# Mutating a minibinder against T/G mismatch-specific endonuclease

The target is a bacterial T/G mismatch-specific endonuclease.

Target sequence: MSRIKSRDTKPEIRLRSLLHNLGYRFRLHRKDLPGNPDIVLPKYRKIIFVHGCFWHRHEGCKMAYKVKSNIEKWERKFSQNIRRDKTNKEKLIELGWDVHVIWECETKNDEILLRIINKIFQN

Starting binder sequence: MNYYEYRDEHKRLVIEVDKVDKSDYPALIKEFDRLLSEFLDITDNASPDISEDDLQEYENAVMEKYIPTLKEMLRKINQ

In silico complex, binder last:
Amino acid sequence: MSRIKSRDTKPEIRLRSLLHNLGYRFRLHRKDLPGNPDIVLPKYRKIIFVHGCFWHRHEGCKMAYKVKSNIEKWERKFSQNIRRDKTNKEKLIELGWDVHVIWECETKNDEILLRIINKIFQN
Amino acid sequence: MNYYEYRDEHKRLVIEVDKVDKSDYPALIKEFDRLLSEFLDITDNASPDISEDDLQEYENAVMEKYIPTLKEMLRKINQ
């Protein structure tokens, strides 16, 4: 495993490294759960998705580039993604999970990311 | 075009940005936007030859490489 596959993106790696250094136990890429969550922490009954800002449409974020051609097709694609995200979150909540989202742009600054993680696991 | 030819064309465009004059950037931006839109057509028709790993790799490349390249071209045009 000398090369990182595209499914293990740099944002996910940054989050995993920080969680590991903080002593959290987690499992990766559970395909048996709605939405194939990026990080599952069974001890805390928590799920964390790492969302790409472009594909999942992070509001107010520069990384959520507005494509200038085929606007209606792109709006349909983004709407499908947003509905899928909502449906998957709702299914996971029904299964008893506490579901969190961390945006790609939030993983690029260690102090911001640490603050978010502390809020997720607060107390 | 098939998915692998499409993917190779995007990779070529990223490399080309470093090789051309800024006066060519408007045409390259249009080509990036066109190729992004063609990806939706390819994935909507979901060929059995496209693995889930390949689709994820491309989606990640859009975030990590293609969008930042577009934004840098737009920044340089506005200088």

Every structure and effect described here comes from computational prediction, not from measurement.

Step 1. E59K changes a helix 3 glutamate that rests against target W55 and hydrogen-bonds to it through the binder backbone. With this mutation, the binder is predicted to bind less readily, so the starting design remains the parent sequence. The variant cannot be placed reliably on the target, leaving no contacts to interpret. Perhaps a long, positive side chain is poorly accommodated here.

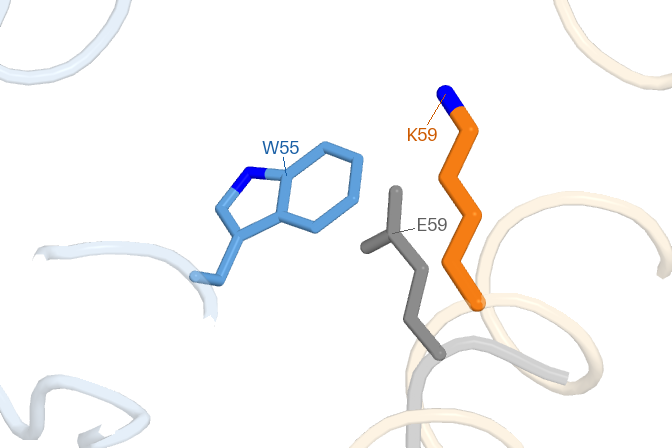
E59K beside target W55, with the old side chain in gray, the new one in orange and the target residue in blue. Only one of the repeated predictions is pictured each time, with dashes for its possible hydrogen bonds; some don't hold up in repeat predictions, and the text doesn't count them.

Step 2. R75D reverses the charge of a helix 3 residue that has no consistent target contact. Checked in silico, it looks like a large upgrade and joins the parent sequence. D75 only grazes target K62, while binder D33 gains contacts with target K68 and S69, and binder S37 loses target N70. Replacing repulsion with attraction near the lysine is a plausible explanation.

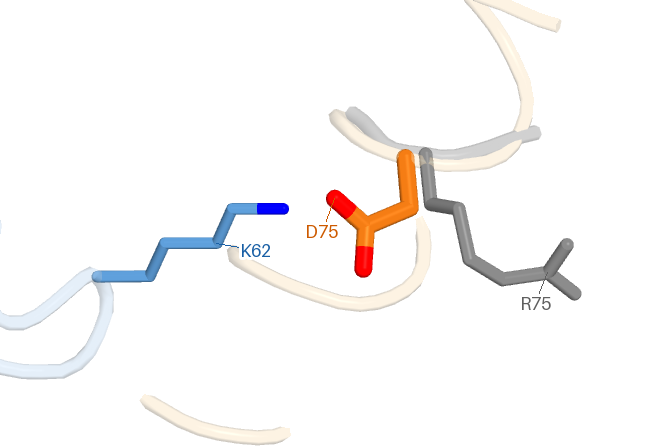
R75D near target K62, with the old binder laid onto the new pose.

Step 3. Q56D replaces a helix 3 glutamine with no steady partner on the target. If it is engineered in, the target is expected to find the binder an essentially unchanged partner, and Q56 stays. D56 forms a salt bridge with target R3 and a hydrogen bond to target S6. Such polar contacts may only just repay the cost of shedding water.

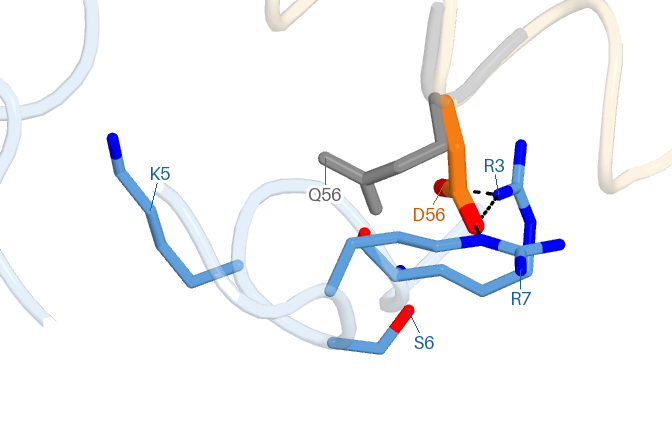
Q56D with target R3, K5, S6 and R7.

Step 4. D41E lengthens a helix 2 aspartate that forms a salt bridge with target K73. If it is made, the binder is predicted to bind about equally well, and the parent sequence stands. E41 merely brushes the lysine. The bridge may be dispensable because binder D44 also pairs with target K73 in the parent sequence.

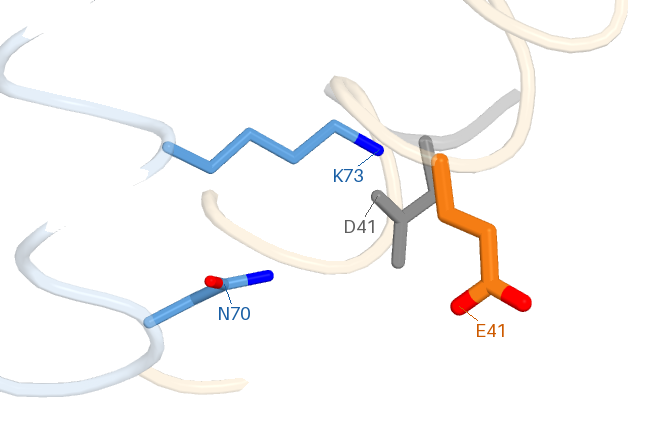
D41E with target N70 and K73.

Step 5. S37N+D44E alters two helix 2 residues: S37 hydrogen-bonds to target S69 and W74, and D44 pairs with target K73. The binder now binds far less readily in the prediction, and both mutations are dropped. N37 hydrogen-bonds to target S69, N70 and W74 but misses the S69 backbone, and E44 touches target K73 without a salt bridge. Binder D33 also loses target Y65 and V67. The longer side chains may upset a close fit, though neither can be blamed alone.

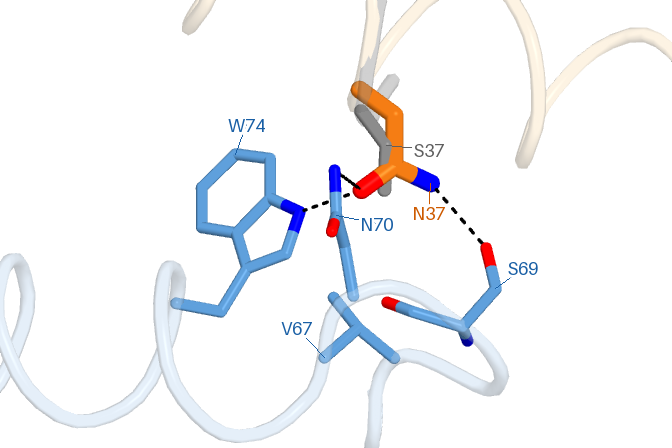
S37N with target V67, S69, N70 and W74.

Step 6. V62Y puts an aromatic ring in place of a helix 3 valine that sits against target F54 and W55. In silico, this looks like a large downgrade, so V62 stays. No dependable binding arrangement emerges. Tyrosine is probably too large for the space beside the target's two rings.

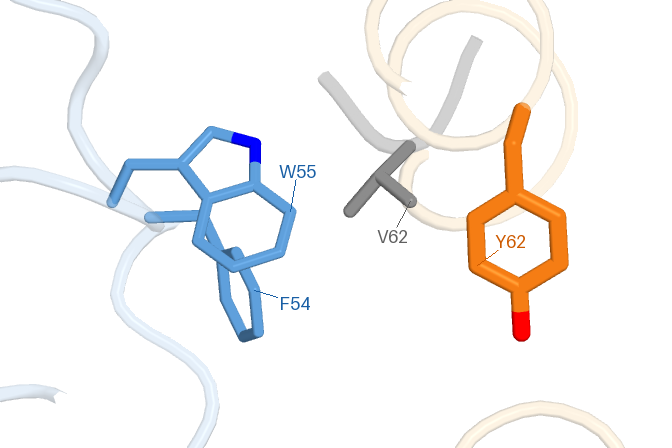
V62Y with target F54 and W55, with the variant laid onto the earlier design's pose.

Step 7. E59H returns to the glutamate lying against target W55. With histidine engineered in, the target is expected to find a much looser partner, and the mutation is discarded. H59 touches target I4 and W55, but the backbone hydrogen bond is gone. The binder shifts, and its D33 and S37 lose some contacts around target V67 and S69. A bulky ring may prevent the close approach that the backbone bond needs.

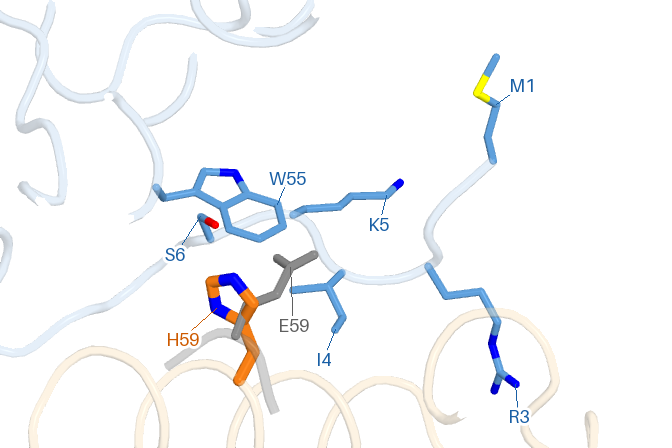
E59H with target W55 and N-terminal residues including I4.

Step 8. L36M+D53E changes a helix 2 leucine nestled against target Y65, V67 and W74, along with a helix 3 aspartate lacking stable contacts. If both are made, predicted binding is worse, so neither is kept. The binder sits differently, with M36 retaining only target W74 and E53 skimming target K31. Branched leucine may fill this hydrophobic patch better than flexible methionine, but the two mutations are not tested separately.

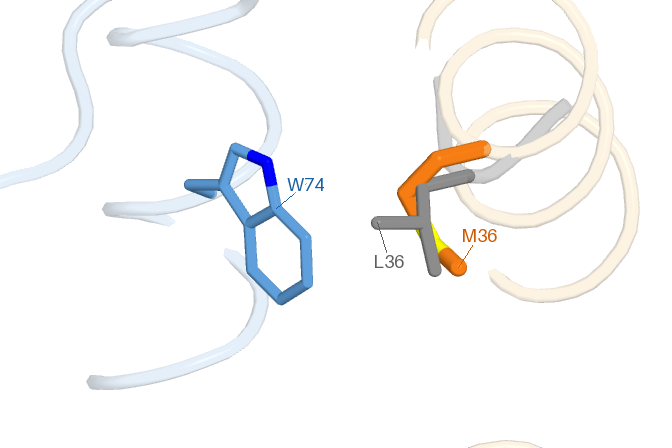
L36M with target W74, with the old binder laid onto the new pose.

Step 9. D33Y replaces a helix 2 aspartate that touches target V67 and hydrogen-bonds to target Y65, S69 and the backbone of K68 and S69. The modelled binder now binds less readily, and D33 stays. In a different pose, Y33 lies against target F54 and V67 with none of those hydrogen bonds. A compact carboxylate can accept several bonds from a loop, a role that tyrosine apparently cannot fill.

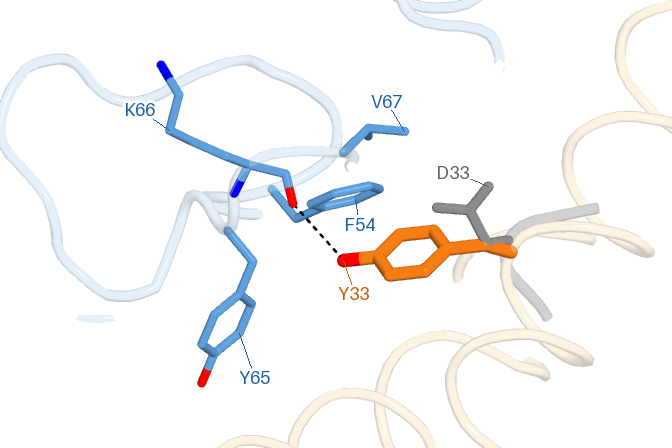
D33Y with target F54, Y65, K66 and V67, with the old binder laid onto the new pose.

Step 10. I67S puts a small polar residue where a helix 3 isoleucine meets target F54, M63 and Y65. Checked computationally, it looks like a downgrade and is set aside. S67 still touches target F54 and makes a backbone hydrogen bond to target Y65. The binder shifts, gaining salt bridges to target R76, K77 and R84 while its D33 loses target Y65 and V67. The new charge pairs seem not to compensate for the lost hydrophobic packing.

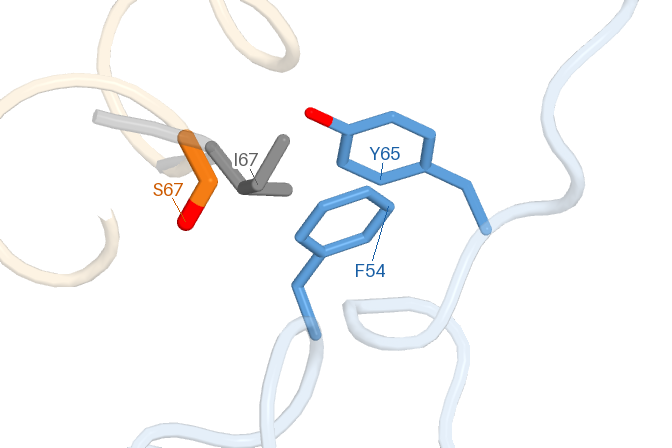
I67S with target F54 and Y65, with the old binder laid onto the new pose.

Step 11. F39Y+K71V changes a helix 2 phenylalanine that currently has no steady contact and a helix 3 lysine lying against target K62 and M63. With both engineered in, the target is predicted to find a tighter partner, and the pair enters the parent sequence. Y39 reaches target W55, and V71 keeps the lysine's partners. Binder M63 trades target W55 for T9 and P11. The gain could reflect aromatic packing, less positive charge beside target K62, or both.

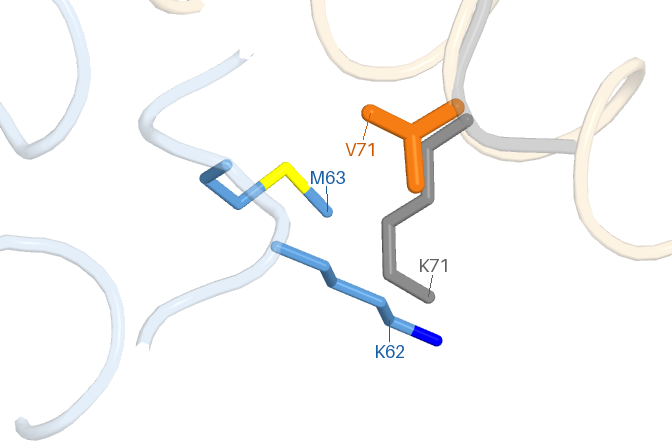
K71V with target K62 and M63.

Step 12. E64Y replaces a helix 3 glutamate that touches target T9 and hydrogen-bonds to the backbone of target K10. If it is made, the binder is expected to bind worse, so the parent sequence stands. Y64 settles against target P11 and E104 without that bond. Binder M63 regains target W55, while binder D33 loses contacts with target Y65, V67 and S69. In this sequence, making room for the ring seems to cost more than it returns.

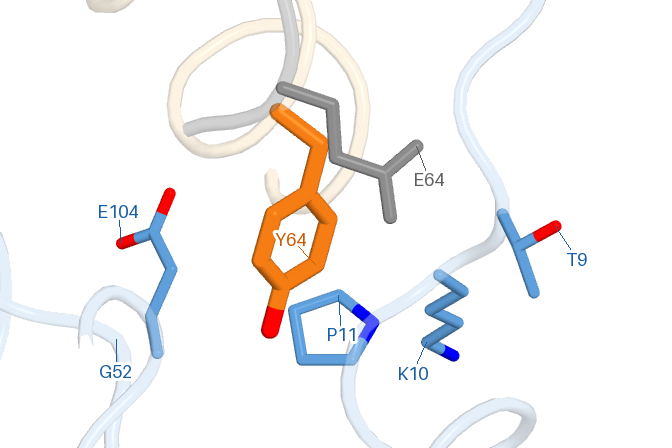
E64Y with target T9, K10, P11, G52 and E104.

Step 13. V62M lengthens the valine that meets target F54 and W55. The binder is now predicted to bind less readily, and valine is retained. M62 touches only target W55, and helix 2 contacts rearrange, with gains at binder L36 and S37 and losses at D33. Together with step 6, this suggests that the site suits a compact side chain.

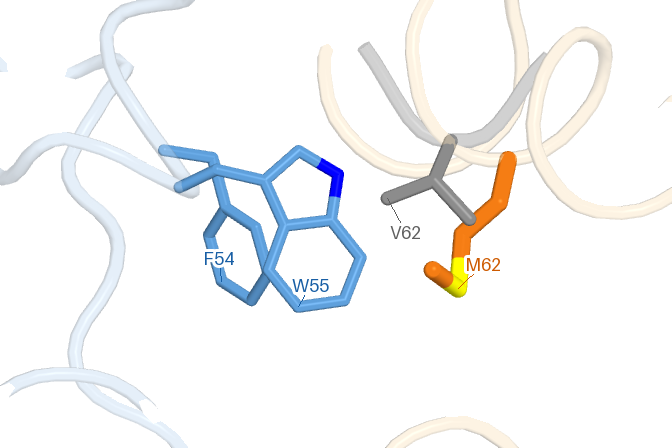
V62M with target F54 and W55.

Step 14. V71K+D75R restores two starting residues, where V71 rests on target K62 and M63 and D75 now forms a salt bridge with that lysine. In silico, the pair looks like a large downgrade and is rejected. The variant, which is simply the starting design plus F39Y, has no trustworthy pose. Repulsion from target K62 is a likely cause, consistent with step 2.

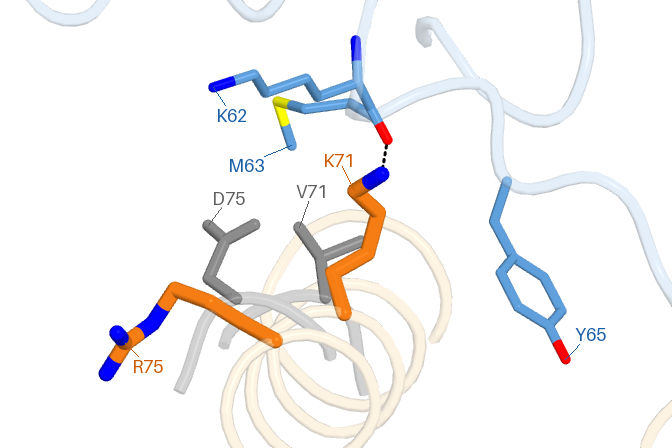
V71K+D75R with target K62, M63 and Y65.

Step 15. E64K+L70Y changes the glutamate beside target T9 and K10 and a helix 3 leucine resting on target Y65. If both are engineered in, the target is expected to find a much looser partner, and neither is carried forward. K64 forms a salt bridge with target E12, and Y70 still touches target Y65. The binder shifts, and its D33 pairs with target K68 but loses target Y65 and V67. That displacement may outweigh the new bridges, though either mutation could be responsible.

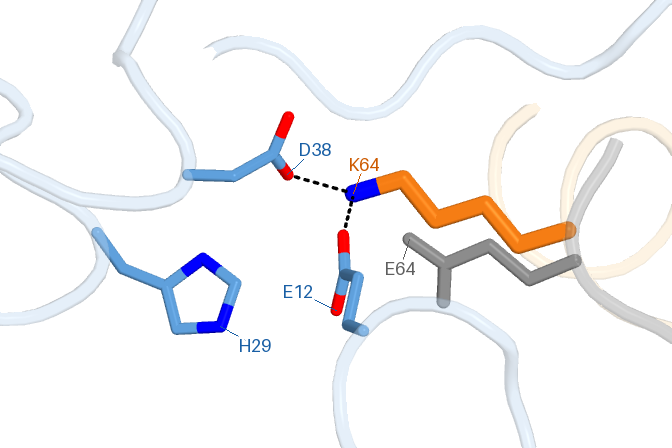
E64K with target E12, H29 and D38, with the old binder laid onto the new pose.

Step 16. E59A+M63Q trims the glutamate beside target W55 and replaces the binder's helix 3 methionine, which touches target T9, P11, G52 and E104. If both are made, predicted binding is better, and they join the parent sequence. A59 preserves the packing and backbone hydrogen bond to target W55, so those contacts need no carboxylate. Q63 keeps only target G52 and E104, and binder D44 switches its salt bridge from target K73 to K77. The contacts do not clearly explain the gain or assign it to either mutation.

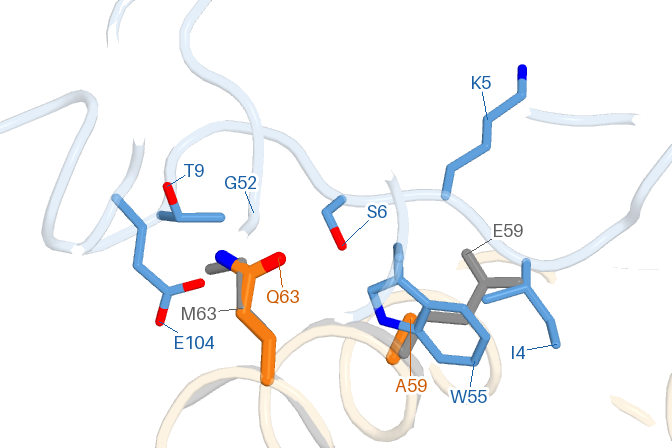
E59A+M63Q with target residues including T9, G52, W55 and E104.

Step 17. E64Y is applied to the updated parent sequence, in which E64 touches target K10 and hydrogen-bonds to its backbone. The binder is now predicted to bind more readily, and the mutation is kept. Y64 meets target P11 and E104, just as in step 12. The pose shifts, with binder L36 and S37 gaining contacts as D33 loses some. Only E59A+M63Q distinguishes the two backgrounds, so that pair changes the tyrosine's effect. Possibly binder M63 competes with the ring for target P11, whereas Q63 leaves it free.

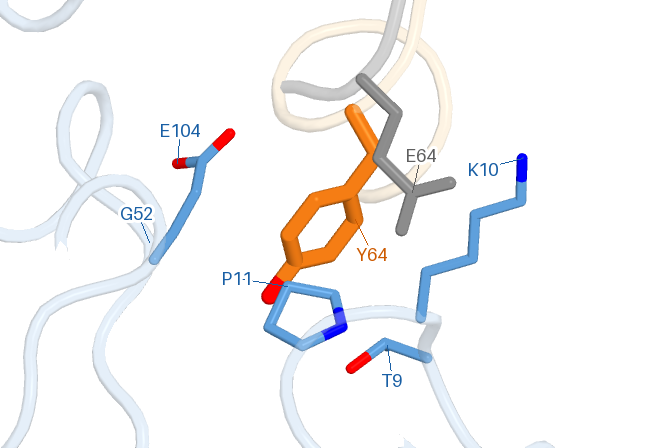
E64Y with target T9, K10, P11, G52 and E104.

The best design comes from step 17 and carries F39Y+E59A+M63Q+E64Y+K71V+R75D. It is predicted to bind far better than the starting design, and its interface is modelled with confidence.

Final binder sequence: MNYYEYRDEHKRLVIEVDKVDKSDYPALIKEFDRLLSEYLDITDNASPDISEDDLQEYANAVQYKYIPTLVEMLDKINQ

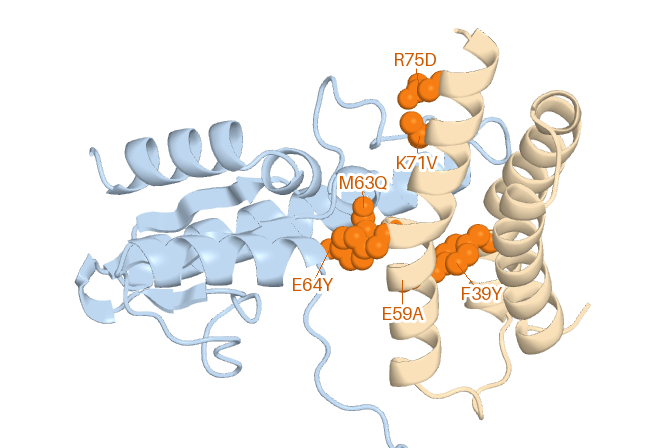
The final complex, with the target in pale blue, the binder in pale orange and the side chains that differ from the start as orange spheres.

The predictions favor a binder that covers the target's aromatic residues F54, W55, Y65 and W74 with well-fitted hydrophobic side chains. On binder helix 2, these are L36, Y39 and L40. On helix 3, they are compact V62, branched I67 and the leucines at 70 and 74. Alanine suffices at binder position 59, whose backbone bonds to target W55.

Around this core, the predictions favor short polar residues at binder positions 33 and 37, facing the target loop from Y65 to N70, and acidic residues near target K73. Beside target K62, they favor aspartate at binder position 75, with neutral valine at 71 as part of a successful pair. Tyrosine at binder position 64 suits target P11 and E104, but helps only in the background containing A59 and Q63.

The predictions argue against positive charge facing target K62, lysine or histidine at binder position 59, larger side chains at 33 or 62, and a small polar residue at 67. They also favor preserving the hydrophobic fit over adding peripheral salt bridges, which repeatedly form without improving predicted binding.